The starting design was a nanobody set against a largely helical surface of an Rrf2 family transcriptional regulator from Actinomycetes. All structures and outcomes described here were computed rather than measured, with each effect inferred by comparing predicted interfaces.

Target sequence: MHITAKVDYAVRTLIELAAAGPSPSKAEFLAQSQTIPHKFLEAVLADLRRGGLVNSRRGPDGGYWLARPAEDITIADVIRTVEGPLASVRGERPEDVDYSGPAAKLQDVWIAVRVNLRAVLENVSLADVANEQLPDFLSTLTSDPGAWERRTPPATTADEAAARG

Starting nanobody sequence: EVQLVESGGGLVQAGGSLRLFCAASGFTSDAIGSAWLRQAPGKRREWVATITLKDRTSYADSVKDRFTISRDNAKNTVSLQMNSLKPEDTAIYFCARLTLVTIGGLAVFQTYWGQGTQVTVSS

This is the structural model for those sequences.
């Protein structure tokens, strides 16, 4: 899964709105607070409004606010709103792809990936993040051995590259 | 040692109602999500309903507005209220529980299944 700039900015913007509560927030404030390019933020807010995640009002007392309670909006909801389905294989849903021969079981791999994506993303709300009260299973996952380790190419290639160089 | 046990199945006339229960025991961590699935004779297991950790519910189109999934954390149970039952709802109903377990020192999402309860809807 690749988290795009649009998704990252959308989630950060909505978390700012969750923290602000019912008070409208100006786009300039949101852009400055989260270090989001202003033009990009305007496009993101438009998508979020069309998707029913934010409301807005014009005027000196206006701005943006969440259209639904922060506890009712999951990270998965935001991704689906701005990018579409959580998992896709060449634009198709995993259950709709068809593989043959030695690749026949690859579909099961993509289904298993989607299961894990849903398990995390459908169980974390904007409120959880804004209130610093993440579900316990997240801390268990982020505490796994190697959770923060950067993966590198297989070790045998490192030895061969060193010998060549 | 961990168990999921379904109950509440039986024979009911079309248009009737049943409530299924799924009791969990032996689990050391809370469910991250729970689901009901069903399998009619000669058919693949079909997803029916899901409830997430955030109590978000979702339903297959064939049961939407007739079935309601719910959870009682105090009793460690998940239930399925089935209203306006049709002969097409006849199946073995299974509950499934997603939880995080430790295998070999690593956290892994794992799904557990009950053995199922028969629901038969007569016309």
């Amino acid at each position: 899964m690749h988290i795009t700039a649009k998704v990252d900015y959308a989630v950060r913007t909505l978390i700012e709105l969750a923290a602000a509560g019912p008070s409208p927030s100006k786009a300039e404030f949101l852009a400055q607070s989260q270090t989001i390019p202003h033009k990009f933020l305007e496009a993101v807010l438009a998508d979020l409004r069309r998707g029913g995640l934010v409301n807005s009002r014009r005027g000196p007392d206006g701005g943006y606010w969440l259209a639904r309670p922060a506890e009712d909006i999951t990270i998965a909801d935001v991704i689906r709103t701005v990018e579409g389905p959580l998992a896709s294989v060449r634009g198709e849903r995993p259950e709709d792809v068809d593989y043959s021969g030695p690749a026949a079981k690859l579909q099961d791999v993509w289904i298993a990936v989607r299961v894990n994506l849903r398990a995390v993303l459908e169980n974390v709300s904007l409120a959880d993040v804004a209130n610093e009260q993440l579900p316990d299973f997240l801390s268990t996952l982020t505490s796994d051995p190697g959770a923060w380790e950067r993966r590198t190419p297989p070790a045998t290639t490192a030895d061969e590259a060193a010998a060549r160089g | 040692e961990v168990q999921l046990v379904e109950s509440g199945g039986g024979l009911v006339q079309a248009g009737g109602s049943l409530r299924l229960f799924c009791a969990a025991s032996g689990f050391t961590s809370d469910a991250i999500g729970s689901a009901w699935l069903r399998q009619a004779p000669g058919k693949r297991r079909e997803w029916v309903a899901t409830i997430t950790l955030k109590d978000r519910t979702s339903y297959a189109d064939s049961v939407k507005d007739r079935f309601t999934i719910s959870r009682d954390n105090a009793k460690n149970t998940v239930s399925l209220q089935m209203n306006s039952l049709k002969p097409e709802d006849t199946a073995i109903y299974f509950c499934a529980r997603l939880t995080l377990v430790t295998i070999g020192g690593l956290a892994v999402f794992q799904t557990y299944w009950g053995q199922g309860t028969q629901v038969t809807v007569s016309s």

Residues are numbered sequentially along each chain, without an antibody numbering scheme. In the starting model, I32 of CDR1 rested on target F137. In CDR2, L53 lay against target N123, P135 and F137 and hydrogen-bonded to N123 through its backbone, while K54 touched N123 and formed a salt bridge with target D128. Binder R56 paired with target D77 and bonded to the backbone of D72, close to the like charge of R68.

CDR3 supplied mostly nonpolar contacts. L98 sat on target A119, L100 covered target F137, T140 and L141, and F109 met target N116, A119, V120, F137 and L141. The backbone of binder A107 made a hydrogen bond to target D144.

## I32Y and L106R

The first mutant combined I32Y with L106R and was predicted to bind worse than the starting design, which remained the parent. Binder I32 had rested on target F137, whereas L106 had only grazed target D144 and P145. The mutant could not be placed on the target with confidence, so there were no reliable new contacts to explain the loss, and neither mutation could be singled out.

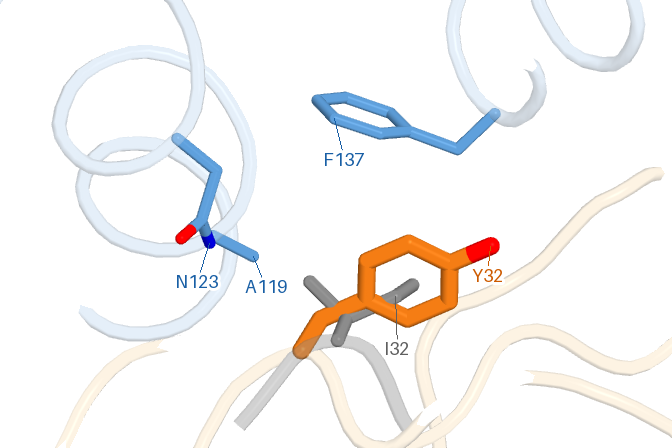
I32Y near target A119, N123 and F137, with the old side chain in gray, the new one in orange and target residues in blue. Only one of the repeated predictions is pictured each time, with dashes for its possible hydrogen bonds; the text counts only contacts that most of the models share.

## L100W and L106T

Predicted affinity was lower with L100W and L106T, and both were discarded. In the parent, L100 fitted against target F137, T140 and L141, while L106 lay at the margin of the interface. Tryptophan may have been too bulky for the leucine's site, but the mutant's position on the target was uncertain and the threonine could also have contributed.

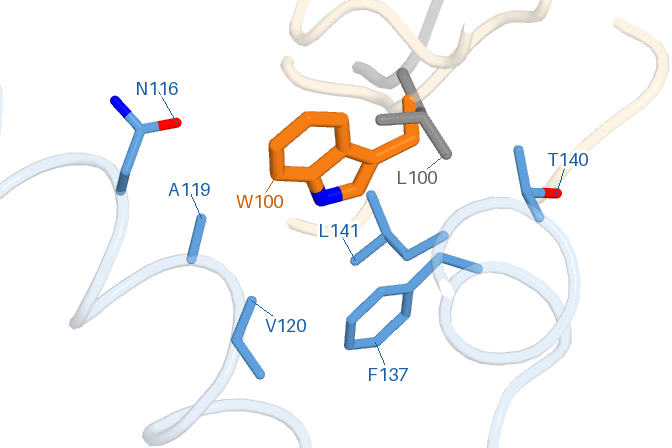
L100W among target N116, A119, V120, F137, T140 and L141.

## T52Y and K54R

The CDR2 mutant carrying T52Y and K54R was predicted to bind better and became the new parent. Where threonine had scarcely reached target E122 and N123, the larger Y52 lay against both. R54 kept the salt bridge to target D128, though not the lysine's contact with N123. Nearby, binder R56 gained a salt bridge with target E122 and a hydrogen bond to its backbone. Fuller engagement of E122 plausibly helped, but the two mutations were not tested apart.

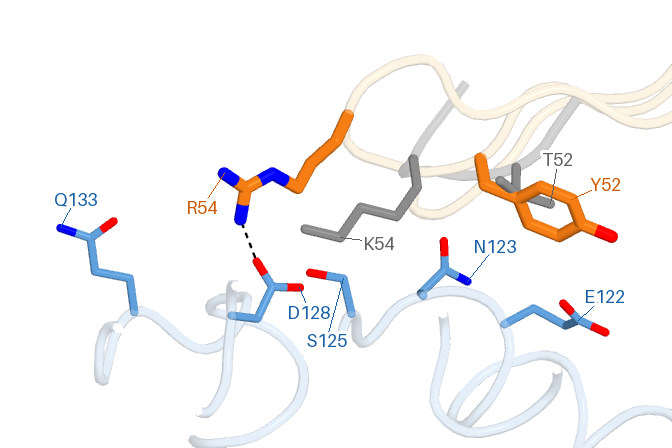
T52Y and K54R beside target E122, N123, S125, D128 and Q133.

## G33Q

G33Q, in CDR1, raised predicted affinity and was carried forward. Glycine, which lacks a side chain, had made no consistent contact, whereas glutamine reached target N123 and formed a hydrogen bond. Two amides pair well because each can both donate and accept, and this bond was the likeliest source of the gain. Elsewhere, binder R56 settled against target D72, and Y52 lost its contact with N123.

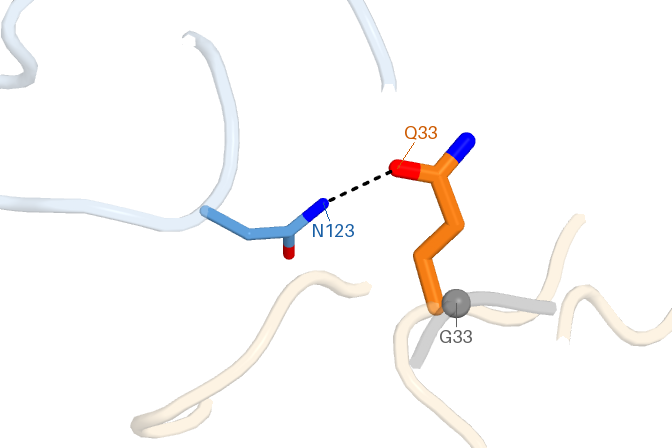
G33Q and target N123.

## R54N

With R54N, the nanobody was predicted to bind worse, so the parent kept its arginine. R54 had formed a salt bridge with target D128 and a hydrogen bond to the backbone of Q133. The shorter, neutral asparagine made neither, bonding instead to the backbone of target E71. That bond apparently did not make up for a long, positively charged side chain next to the aspartate.

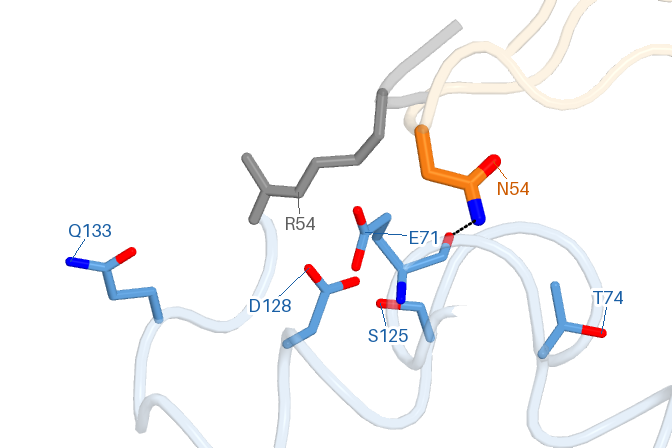
R54N with target E71, T74, S125, D128 and Q133.

## Q33S and A107P

Together, Q33S and A107P gave a far lower predicted affinity and were dropped. Serine only brushed target N123, losing the glutamine's hydrogen bond. In CDR3, P107 rested on target L141 and D144 but lacked the backbone bond that alanine had made to D144, as would be expected if that bond used the amide hydrogen that proline does not have. Both polar losses were plausible causes, and this mutant alone could not apportion them.

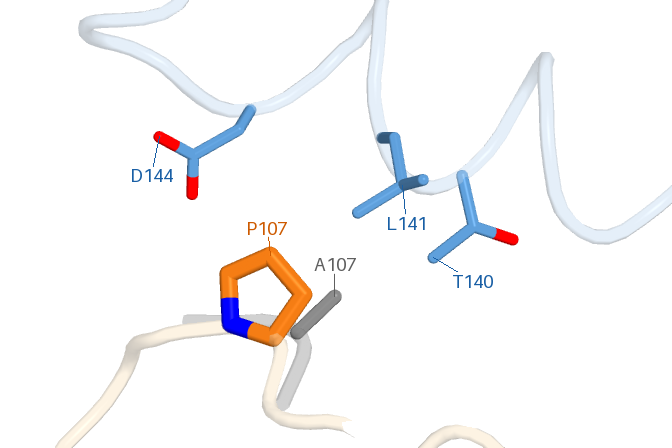
A107P beside target T140, L141 and D144.

## L53Y

Predicted affinity was higher after L53Y, which joined T52Y, K54R and G33Q in the parent. Like leucine, tyrosine lay against target N123, P135 and F137 and kept the backbone hydrogen bond to N123. The only added contact was closer packing of binder R54 on target D128. An aromatic ring may fit the proline and phenylalanine rings better than an aliphatic side chain does, although the unchanged partners left that explanation tentative.

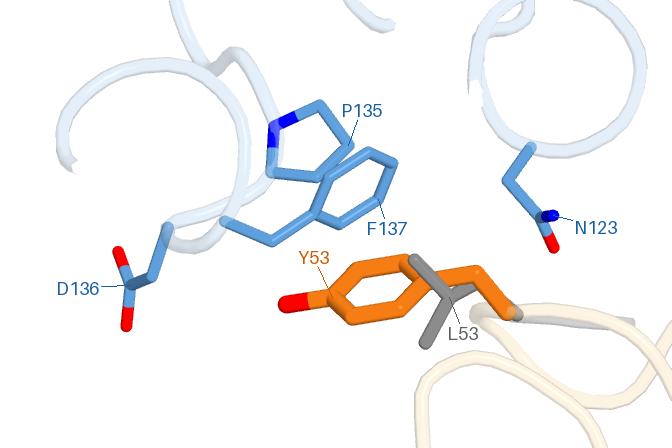
L53Y against target N123, P135, D136 and F137.

## I32Q

The I32Q mutant was predicted to bind far worse and was not retained. Glutamine still touched target N123 and F137, as isoleucine had, but binder Y53 lost its contact with F137. A polar amide is a poor substitute for a branched hydrocarbon beside a phenyl ring, and the result suggested that I32 also helped to hold Y53 in a shared nonpolar cluster.

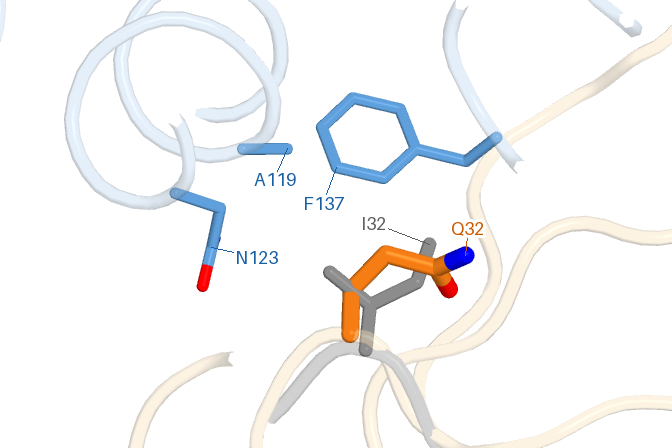
I32Q near target A119, N123 and F137.

## F109L

F109L lowered predicted affinity, leaving the parent unchanged. The phenylalanine in CDR3 had spanned a hydrophobic patch made of target A119, V120, F137 and L141. Leucine only skimmed N116, A119, V120 and L141 and no longer reached F137, while binder L106 lost contact with target D144. Hydrophobicity alone therefore seemed insufficient without the reach and broad face of the ring.

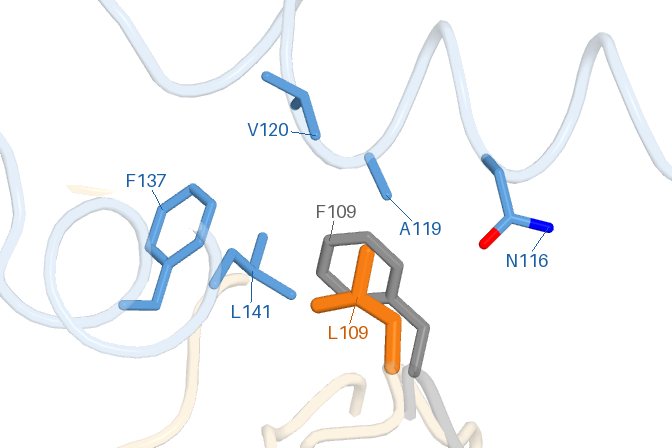
F109L over target N116, A119, V120, F137 and L141.

## Y52N

Predicted affinity fell sharply with Y52N, and the mutation was discarded. Tyrosine had leaned on target E122, whereas asparagine hydrogen-bonded to N123. At the same time binder Q33 lost its own bond to N123, Y53 left target F137, and R54 ceased to pack against target D128. Binder R56 regained its starting bonds to target D72 and D77, along with its proximity to the positive R68. The new hydrogen bond thus appeared to come at the cost of a wider rearrangement.

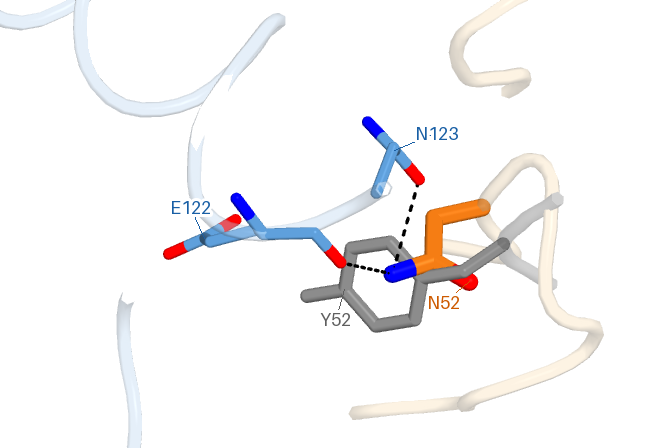
Y52N beside target E122 and N123.

## L106Y

L106Y left predicted affinity essentially unchanged, and the parent kept leucine. In the parent, L106 lay against target D144 and P145, while tyrosine touched only P145. Accepting a larger ring and the loss of the D144 contact suggested that this position, facing a target loop at the rim of the interface, was comparatively tolerant.

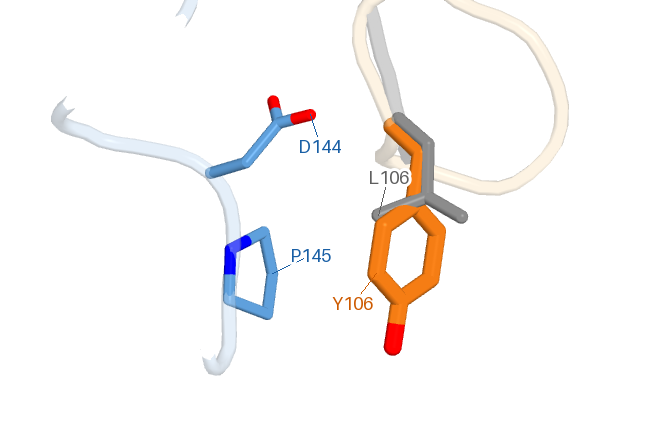
L106Y next to target D144 and P145.

## R56Y

The R56Y mutant was predicted to bind worse and was set aside. Arginine had extended along target D72 and T74 and hydrogen-bonded to the backbone of E122. Tyrosine preserved only the contact with D72. A flexible, positively charged hydrogen-bond donor probably suited this mostly acidic region better than a rigid, neutral ring.

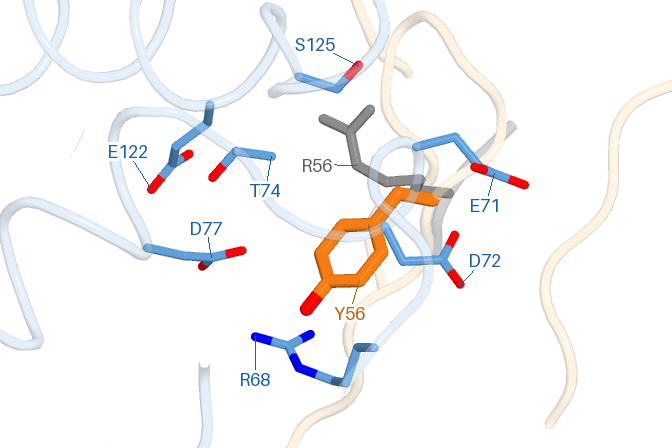
R56Y among target residues including R68, D72, T74, D77 and E122.

## Y52H

Y52H gave a lower predicted affinity than the parent and was not adopted. Histidine made only glancing contact with target E122 and N123, in place of the tyrosine's packing against E122. Although it too is aromatic, its smaller ring seemed unable to fill the same space.

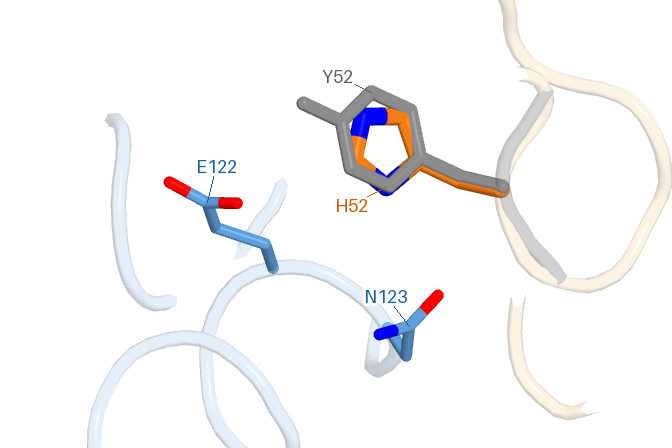
Y52H with target E122 and N123.

## L106K and F109Y

The CDR3 mutant carrying L106K and F109Y was predicted to bind far worse, and neither mutation was kept. Lysine gave up the leucine's contacts with target D144 and P145, apart from a light touch on D144. Y109 retained target A119 and L141 and added N116, but lost V120 and F137. In CDR2, Y52 regained target N123, and R56 traded its packing on D72 for a salt bridge with E122. The added hydroxyl may have displaced the ring from its nonpolar patch, but its effect could not be separated from that of the lysine.

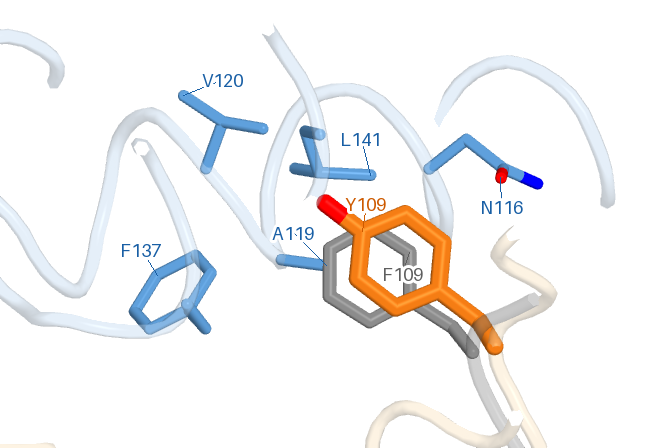
F109Y among target N116, A119, V120, F137 and L141.

## L100D

Predicted affinity dropped with L100D, so leucine was retained. L100 had covered target F137, T140 and L141, whereas aspartate hardly reached F137 and T140. Binder F109 gained contact with target N116, and L106 lost P145. A short, charged side chain is costly to remove from water and offers little nonpolar surface, which probably explained its poor fit here.

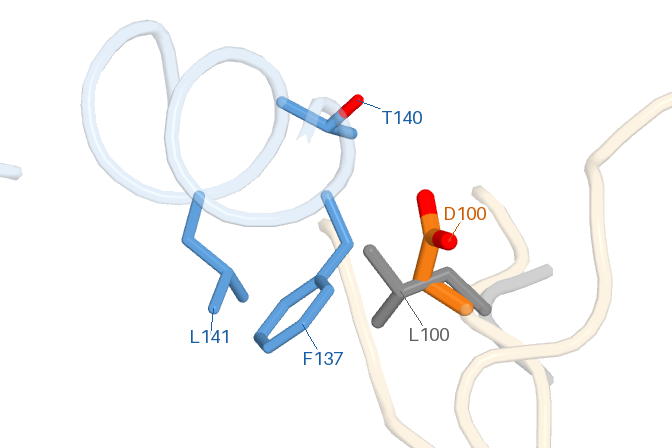
L100D facing target F137, T140 and L141.

## Y52L

With Y52L, the design was predicted to bind worse, and the parent stood. Leucine only grazed target E122 and N123. Binder R56 also lost its hydrogen bond to the E122 backbone and paired with target D77. Since asparagine, histidine and leucine all failed to reproduce the packing on E122, the position appeared to depend on the size and shape of tyrosine more than on polarity or hydrophobicity alone.

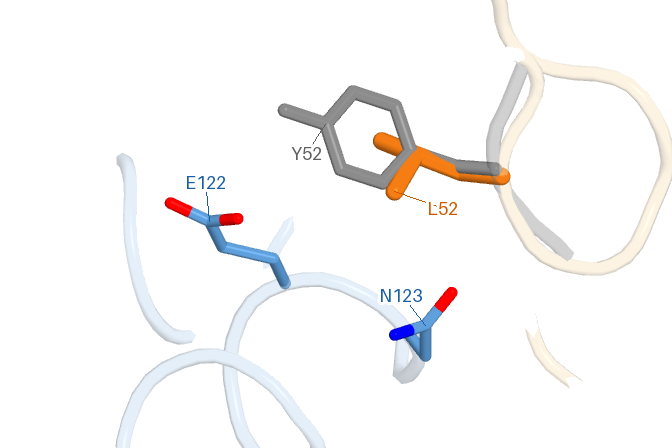
Y52L near target E122 and N123.

## I32M and Q33T

Combining I32M and Q33T in CDR1 made predicted affinity much lower, and the pair was rejected. Methionine kept the isoleucine's contact with target F137 but not with N123, while threonine still hydrogen-bonded to N123. Binder Y53 lost contact with F137, as it had with I32Q. This parallel pointed to a disturbed nonpolar cluster, although either mutation could have been responsible.

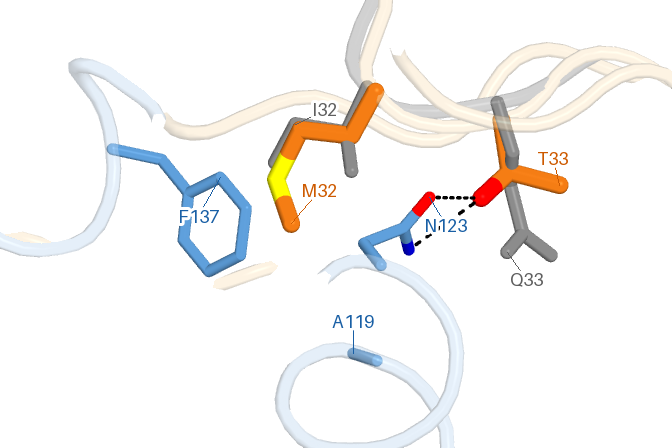
I32M and Q33T with target A119, N123 and F137.

## Q33S

On its own, Q33S was predicted to bind far worse than the parent and was discarded. Serine made only marginal contact with target N123, apparently being too short to form the glutamine's hydrogen bond. The result agreed with the gain from G33Q. It also suggested that Q33S could have accounted for much of the earlier loss alongside A107P, though that mutant had a different parent and the proline's own effect remained unknown.

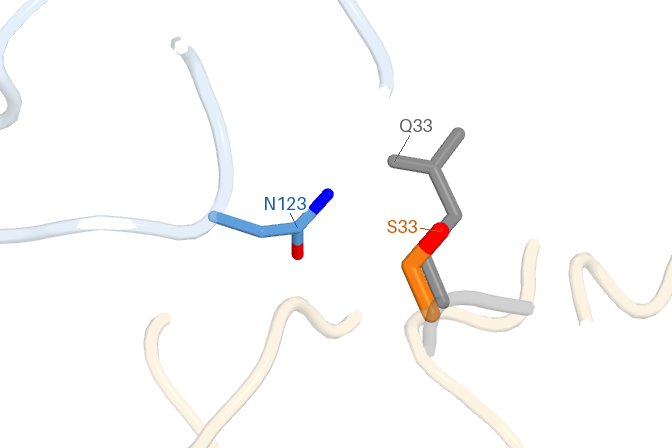
Q33S and target N123.

## The final design and what the target favored

The best design carried G33Q, T52Y, L53Y and K54R. It was predicted to bind far better than the starting nanobody, and its interface was modelled with moderate confidence.

Final nanobody sequence: EVQLVESGGGLVQAGGSLRLFCAASGFTSDAIQSAWLRQAPGKRREWVATIYYRDRTSYADSVKDRFTISRDNAKNTVSLQMNSLKPEDTAIYFCARLTLVTIGGLAVFQTYWGQGTQVTVSS

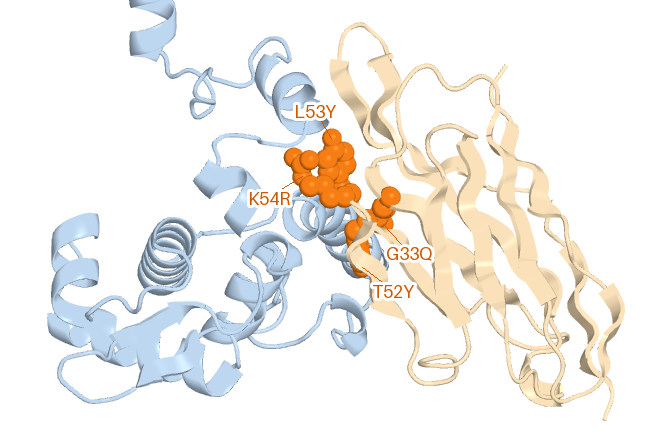
The final complex, with the target in pale blue, the binder in pale orange and side chains that differ from the start as orange spheres.

The predictions favored a binder that surrounded target F137 and its nonpolar neighbors with well-fitted side chains: a branched isoleucine at position 32, a tyrosine ring at 53, a leucine at 100 and a phenylalanine at 109. Beside this cluster, target N123 served as a polar anchor for the backbone of binder Y53 and for a long amide at position 33. The acidic surface was best met by a large aromatic residue at binder position 52 against target E122, an arginine at 54 paired with D128, and another at 56 reaching the E122 backbone. The backbone bond from binder A107 to target D144 was retained, while position 106 tolerated either leucine or tyrosine.

The predictions disfavored polar or charged groups in the nonpolar cluster, smaller side chains at binder positions 33, 52 and 109, and neutral replacements for the arginines at 54 and 56. They also argued against judging a mutation by its own contacts alone, since several of the largest losses in predicted affinity came with contacts lost by neighboring residues.